The binder covered a surface of a Bdellovibrio toxin built mainly from β-strands, with neighbouring loops and short stretches of helix at its margins. Leucine, valine and phenylalanine side chains lay there among several acidic residues. The binder was a 122-residue nanobody (VHH), numbered here sequentially along its chain, as is the target, rather than by an antibody scheme.

Target sequence: MKRINADKNRKIQRERGHSIEEVVTEGVLLDVRANPKYPKQFVEIYFFKDYVWAVVTAEDPERYITMYKSRKLKKEYGL

Starting nanobody: QVQLVESGGGSVQAGGSLRLSCAASGSITIDDPGGWYRQAPGKQRELVAAIRDQGNSAYADFVKGRFTISRDNAKNTVYLQMNSLKPEDTAVYYCKAINMDEENPFLAQHYWGQGTQVTVSS

All structures and binding effects described here were computed, and would need confirming by experiment. Each round mutated the best design so far, the reference, and was compared with it.

## Round 1: I51F

Predicted affinity for the I51F variant fell sharply. The binder's Ile51, in CDR2, had only grazed the target's Val28, yet with phenylalanine there the complex could not be placed reliably. So slight a contact does not explain the loss; perhaps the ring disturbed the nanobody's own packing. The starting design remained the reference.

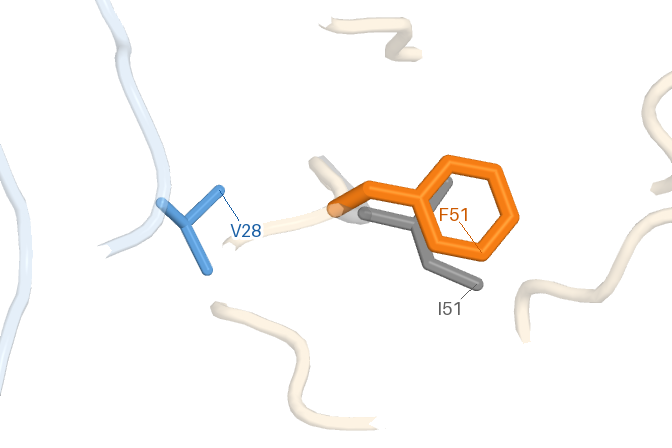
I51F beside the target's Val28, with the old side chain in gray, the new one in orange and target residues in blue. Only one of the repeated predictions is pictured each time, with dashes for its possible hydrogen bonds; the description keeps to bonds found in a majority of the models.

## Round 2: P33I, R52L, E103K

Given P33I, R52L and E103K, the model expected greatly diminished binding. In the reference, Pro33 of CDR1 rested on the target's Leu29, and Glu103 of CDR3 brushed Glu62. Arg52 of CDR2 hydrogen-bonded to the target backbone at Val24 and Thr25 and lay against Thr25, Glu26 and Val28. Leucine's side chain cannot make such bonds, but with three changes and no dependable pose, the cause stayed open. All were dropped.

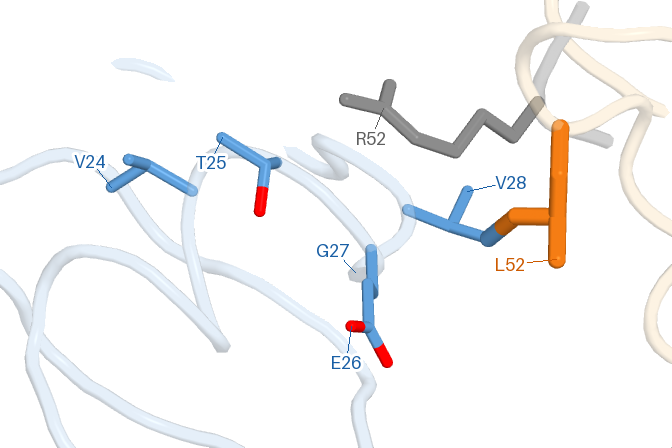
R52L with target residues Val24 through Val28.

## Round 3: I98V

For I98V, the computed call was binding far down. Ile98 in CDR3 had packed against the target's Asp31, and the valine variant had no trustworthy docking. Valine keeps the branching and hydrophobicity but is one carbon shorter, which suggested that the fit here was exacting. Isoleucine stayed.

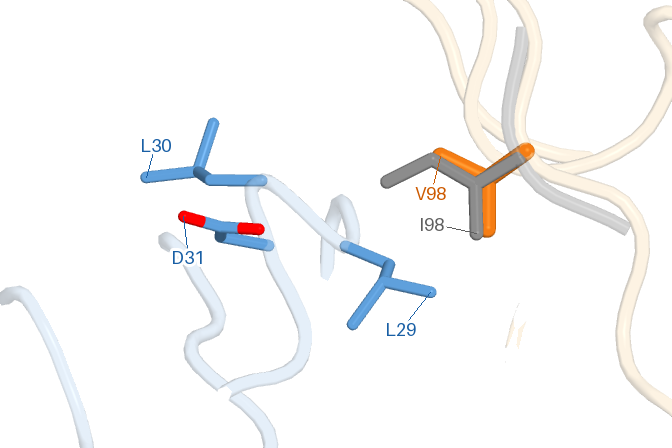
I98V with the target's Leu29, Leu30 and Asp31.

## Round 4: M100N, E103I, H110F

Together, M100N, E103I and H110F appeared to impair modelled binding severely. All lay in CDR3, where Met100 had stretched across the target's Leu29, Val32 and Glu44, while Glu103 only skimmed Glu62, and His110 skimmed Asp31 and Val32. A short, polar asparagine would be a poor cover for the leucine and valine, though it was never tested alone. No convincing complex emerged, and the set was discarded.

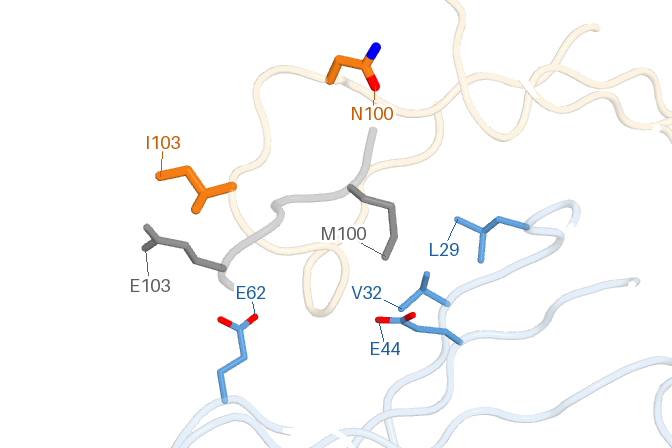
M100N and E103I with the target's Leu29, Val32, Glu44 and Glu62.

## Round 5: N56D, A58P, Y59W

Predicted affinity for the variant with N56D, A58P and Y59W dropped steeply. In CDR2, Asn56 had hydrogen-bonded to the backbone of the target's Glu26, Ala58 had sat against Phe47, and Tyr59 had just reached Leu79. Aspartate would put negative charge near a glutamate, proline constrains the backbone, and tryptophan adds bulk. Any of these could have cost the variant its defined pose, and none was kept.

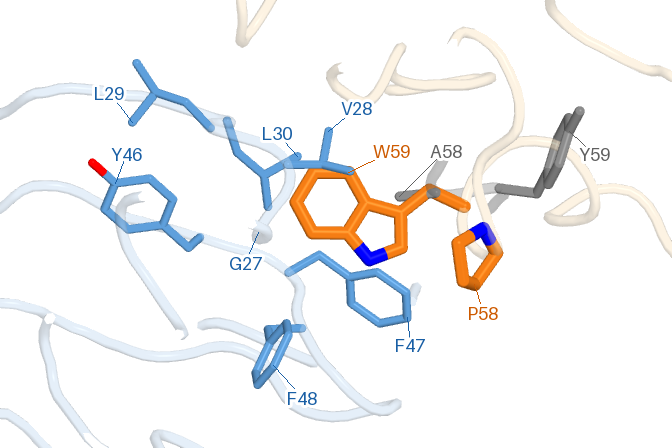
Y59W and A58P near the target's Val28, Leu30 and Phe47.

## Round 6: P33F

With P33F, the model expected essentially unaltered binding. The binder's Pro33 had contacted the target's Leu29, and phenylalanine reached both Leu29 and Val28. The position evidently had room for a ring, but the extra hydrophobic contact brought no clear return, so the reference was unchanged.

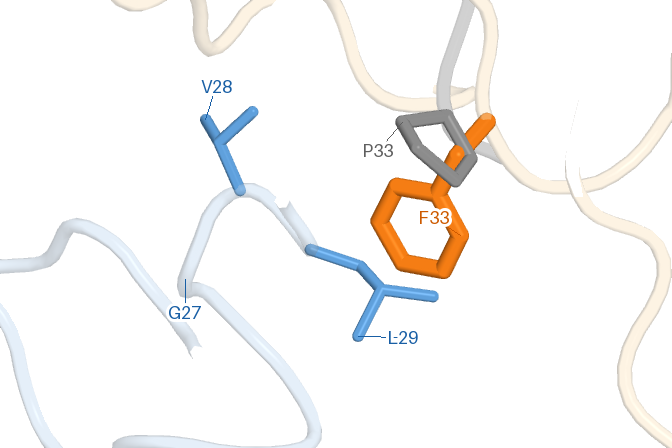
P33F with the target's Gly27, Val28 and Leu29.

## Round 7: P105V

The prediction for P105V was flat. Pro105 in CDR3 had lightly touched the target's Lys2 and Glu62, and valine kept only a faint contact with Glu62. Exchanging one small nonpolar residue for another at the fringe seemed to matter little, and valine was not adopted.

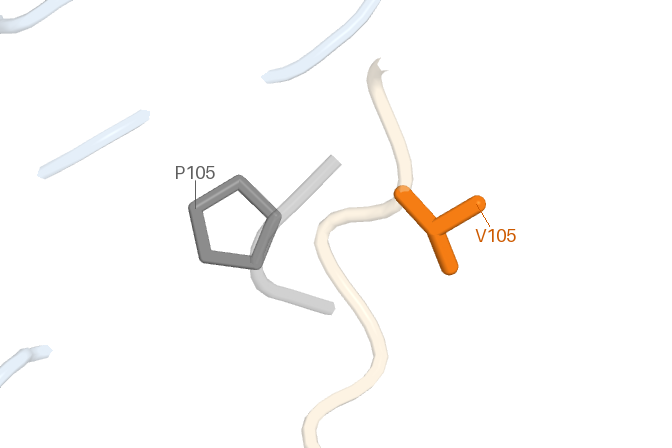
The P105V site in the binder.

## Round 8: I51R, I98V, F106M

I51R, I98V and F106M appeared to weaken predicted binding drastically. Ile51 had been at the edge of the target's Val28, Ile98 against Asp31, and Phe106 of CDR3 against Phe42. The variant could not be docked with any certainty and was set aside. Since I98V had done as much alone, this said little about the arginine or the methionine.

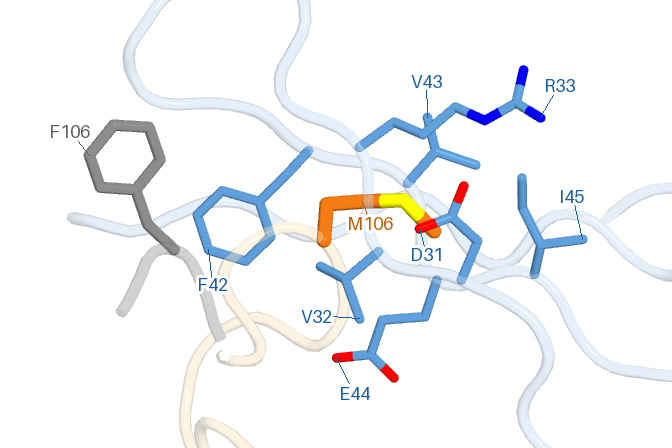
F106M among target residues including Val32, Phe42 and Glu44.

## Round 9: I98N

Predicted affinity for the I98N variant was much lower. Where the binder's isoleucine had packed on the target's Asp31, asparagine left no reliable pose. An amide might seem a reasonable neighbour for aspartate, but taken with the valine result, this suggested a need for isoleucine's full hydrophobic shape. The mutation was dropped.

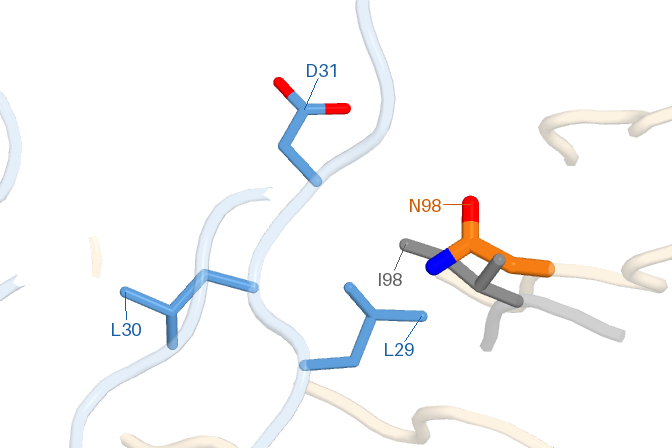
I98N beside the target's Leu29, Leu30 and Asp31.

## Round 10: D32E

Given D32E, the model expected much the same binding. Asp32 in CDR1 had made marginal contact with the target's Leu29, and the longer glutamate made no lasting contact at all. With the charge preserved and little to lose, the neutral result was unsurprising. The reference stood.

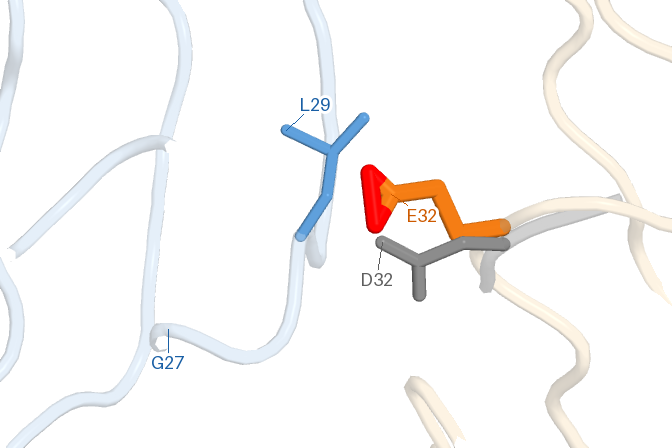
D32E near the target's Gly27 and Leu29.

## Round 11: N104D

The computed call on N104D was binding down. Asn104 in CDR3 had been just within reach of the target's Glu59. Aspartate is almost the same shape but placed a negative charge close to that glutamate, making repulsion the likely explanation. Asparagine was retained.

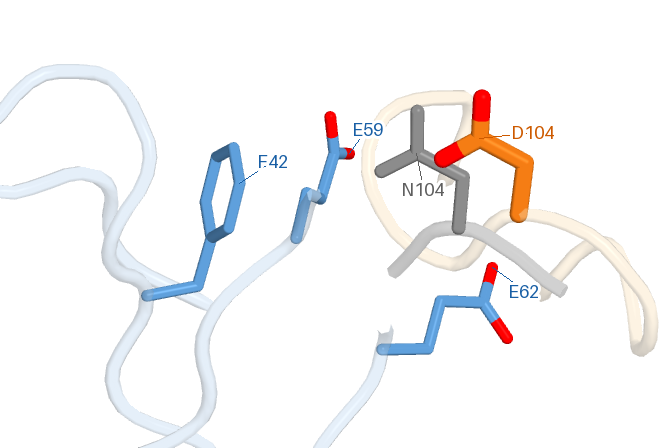
N104D with the target's Phe42, Glu59 and Glu62.

## Round 12: R52N

R52N appeared to improve modelled binding. Arginine's hydrogen bonds to the target backbone at Val24 and Thr25 gave way to asparagine's at Glu26 and Gly27, with packing on Gly27 and Val28. The binder's Gln54 also took up Thr25, lying against it and bonding to its backbone. The shorter side chain may have let CDR2 settle more snugly on this stretch. This variant became the reference.

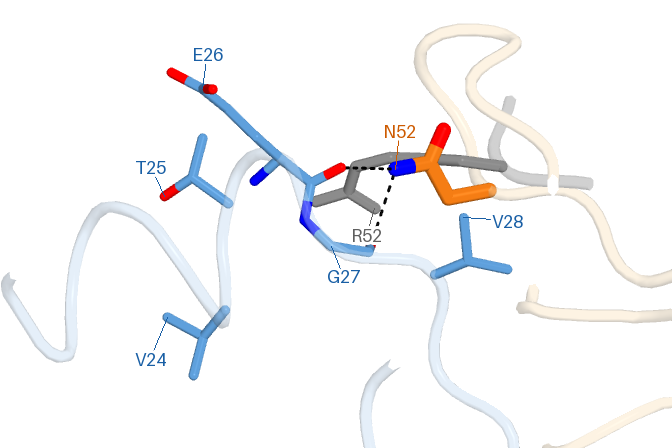
R52N along the target segment from Val24 to Val28.

## Round 13: A50F, N104Y, F106T

Predicted affinity with A50F, N104Y and F106T stayed about level. In CDR2, Phe50 packed on the target's Leu30, which alanine had hardly reached. Tyr104 only grazed Glu62, while Thr106 kept phenylalanine's contacts with Phe42 and Glu59, added Glu62, and hydrogen-bonded to Glu59. Elsewhere, the binder's Leu47 lost its packing on Leu79, and Gln54 its packing on Thr25. Gains and losses may have cancelled, and the R52N design remained the reference.

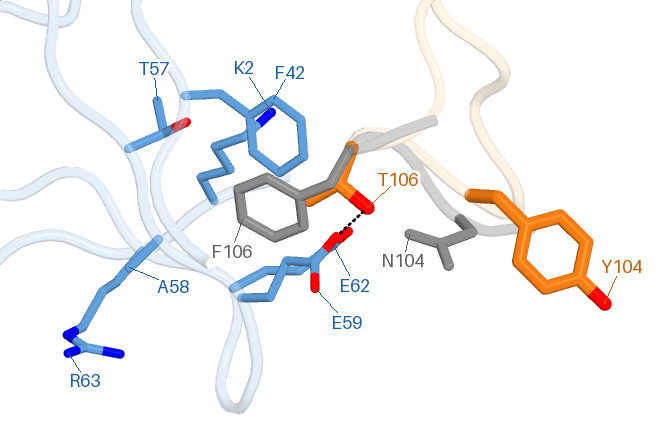
F106T and N104Y near the target's Phe42, Glu59 and Glu62.

## Round 14: I51F, N52Y, H110R

Given I51F, N52Y and H110R, the model expected far weaker binding. The binder's Asn52 had been bonded to the target backbone at Glu26 and Gly27, and His110 by now to that of Val32, while Ile51 still only brushed Val28. The variant had no credible pose and was discarded. Tyrosine or arginine could have upset those bonds, but I51F had already been very damaging by itself.

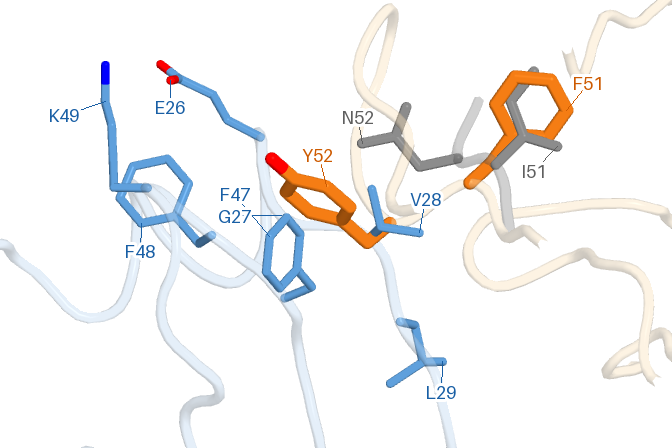
N52Y and I51F near the target's Glu26, Gly27 and Val28.

## Round 15: L107K

For L107K, the prediction was binding up. Leu107 in CDR3 had made no consistent contact, whereas lysine packed on the target's Phe42 and formed a salt bridge with Glu44. A long aliphatic stem with a charged tip suits an aromatic ring flanked by acids, and apparently outweighed the nearby positive charge of the target's Lys2. L107K joined R52N in the reference.

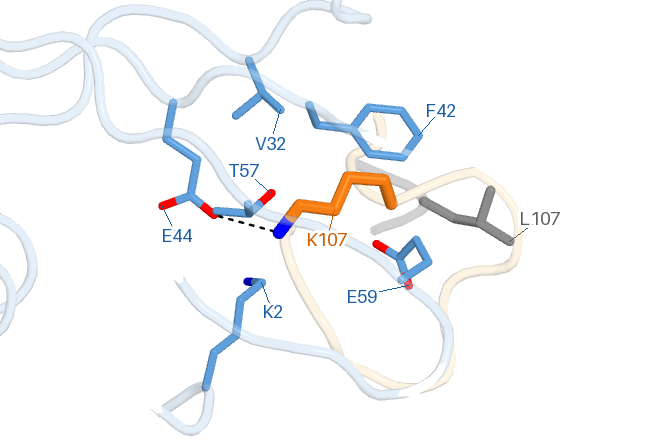
L107K with the target's Lys2, Phe42, Glu44 and Glu59.

## Round 16: S57L, I98M, E102W

S57L, I98M and E102W appeared to reduce computed binding. Leu57 in CDR2 touched the target's Val28 and Phe47 as lightly as serine had, and Met98 packed on Leu29 and Asp31 just as isoleucine had. Trp102 in CDR3 gained contact with Lys2, where glutamate had no steady partner. These contacts did not account for the decline. Position 98's sensitivity made methionine a suspect, though an unproven one, and none of the mutations was kept.

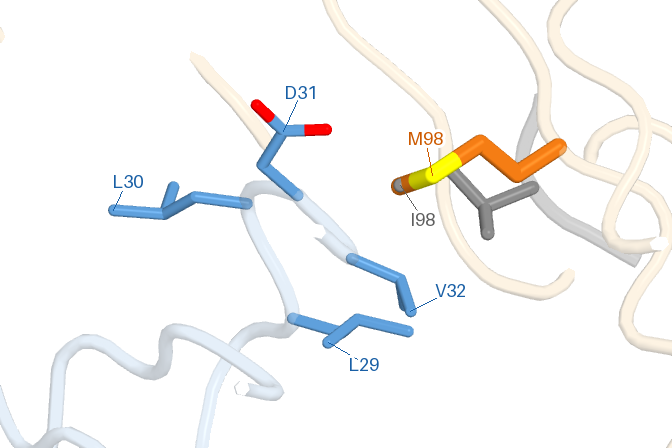
I98M against the target's Leu29, Leu30, Asp31 and Val32.

## Round 17: P33S, N52S, P105D

Predicted affinity for the variant with P33S, N52S and P105D rose. Ser33 kept proline's packing on the target's Leu29 and added a hydrogen bond to its backbone. Ser52 stayed against Val28 but gave up asparagine's bonds to Glu26 and Gly27, so those were apparently dispensable. Asp105, replacing a proline with no steady contact, made a backbone hydrogen bond to Glu62, despite bringing like charge near Glu59. The binder's Ile98 also gained Leu30.

Proline has no backbone NH, so replacing it may have opened new bonding options, but no single mutation could be credited. All three entered the reference.

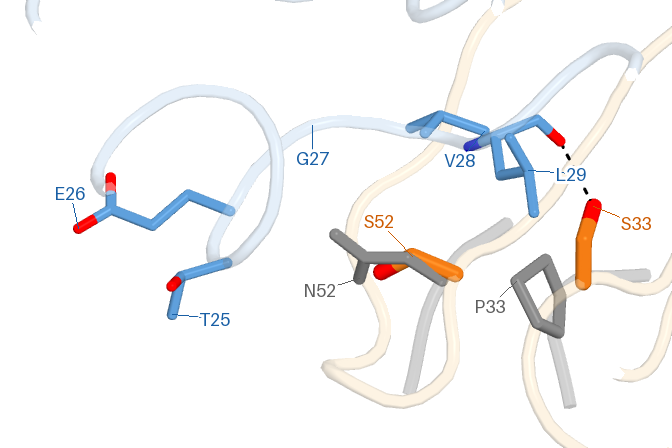
N52S and P33S with target residues Thr25 through Leu29.

## Round 18: I28G, D31I, I98N

With I28G, D31I and I98N, the model expected heavily diminished binding. The binder's positions 28 and 31, in CDR1, had no stable target contact before or after. Asn98 traded isoleucine's packing on Leu29, Leu30 and Asp31 for a hydrogen bond to the Leu30 backbone. The binder's Ala58, Met100 and Phe106 also lost hold of Val28, Val32 and Thr57, respectively. Given round 9, I98N was the likeliest cause, and the set was dropped.

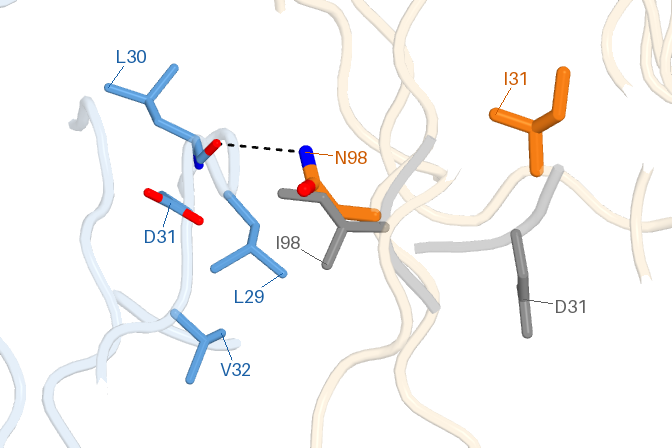
I98N and the binder's D31I, with target residues Leu29 through Val32.

## Round 19: F106L

The computed call for F106L was little change. The binder's Phe106 had by now come to lie against the target's Lys2, Thr57, Ala58, Glu62, Arg63 and Tyr64. Leucine held none of these steadily, although Met100 gained packing on Glu44. The contacts did not explain why so large a loss was tolerated, and the reference kept phenylalanine.

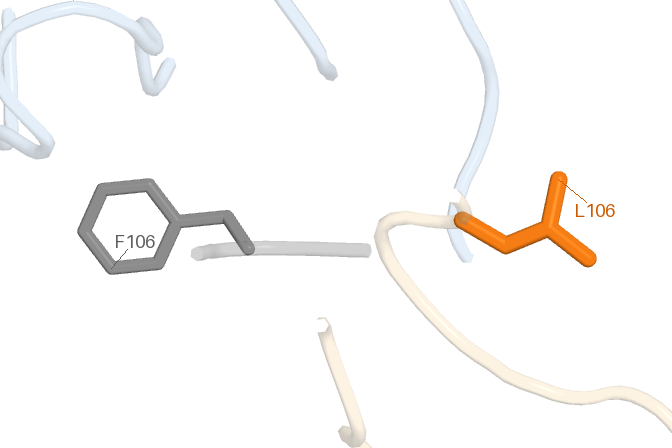
The F106L site in the binder.

## The final design

The best design overall came from round 17 and differed from the start by P33S, R52S, P105D and L107K. Its predicted binding was far better than the starting nanobody's, and its interface was modelled with confidence.

Final nanobody: QVQLVESGGGSVQAGGSLRLSCAASGSITIDDSGGWYRQAPGKQRELVAAISDQGNSAYADFVKGRFTISRDNAKNTVYLQMNSLKPEDTAVYYCKAINMDEENDFKAQHYWGQGTQVTVSS

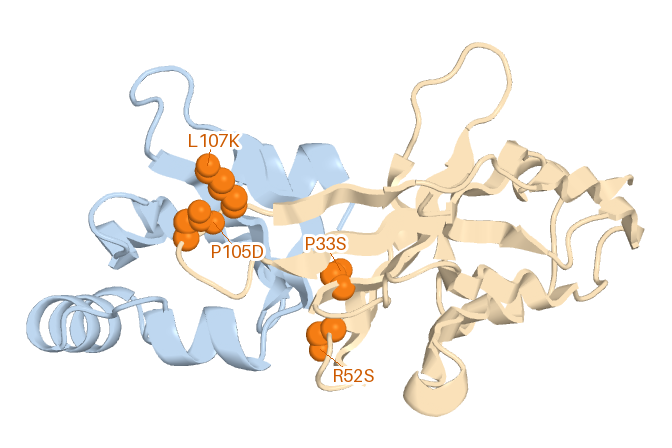
The whole final complex, with the target in pale blue, the binder in pale orange and the side chains that differ from the start as orange spheres.

## What this target wants

The predictions favored hydrophobic cover and backbone hydrogen bonds along the target strand from Val28 to Val32. Isoleucine at binder position 98 was the clearest requirement, supported by Met100 and Ala108, with Ser33 and His110 bonding to the target backbone. In CDR2, a small polar residue was favored at 52, while Asn56 bonded to the Glu26 backbone and Ala58 lay on Val28 and Phe47. Framework residues Leu47 and Asp61 held the target's C-terminal end.

Lysine was favored at 107, where it lay on Phe42 and could reach an acid: Glu44 at first, Glu59 in the final model. The binder's Lys96 likewise paired with the target's Asp31. Position 106 was more forgiving than its extensive contacts implied.

The predictions argued against changing Ile98, against phenylalanine at 51, and against aspartate at 104 beside Glu59, although Asp105 was accommodated near that same glutamate. Added aromatic bulk at 33 or 50 made new contacts without a clear predicted gain in binding.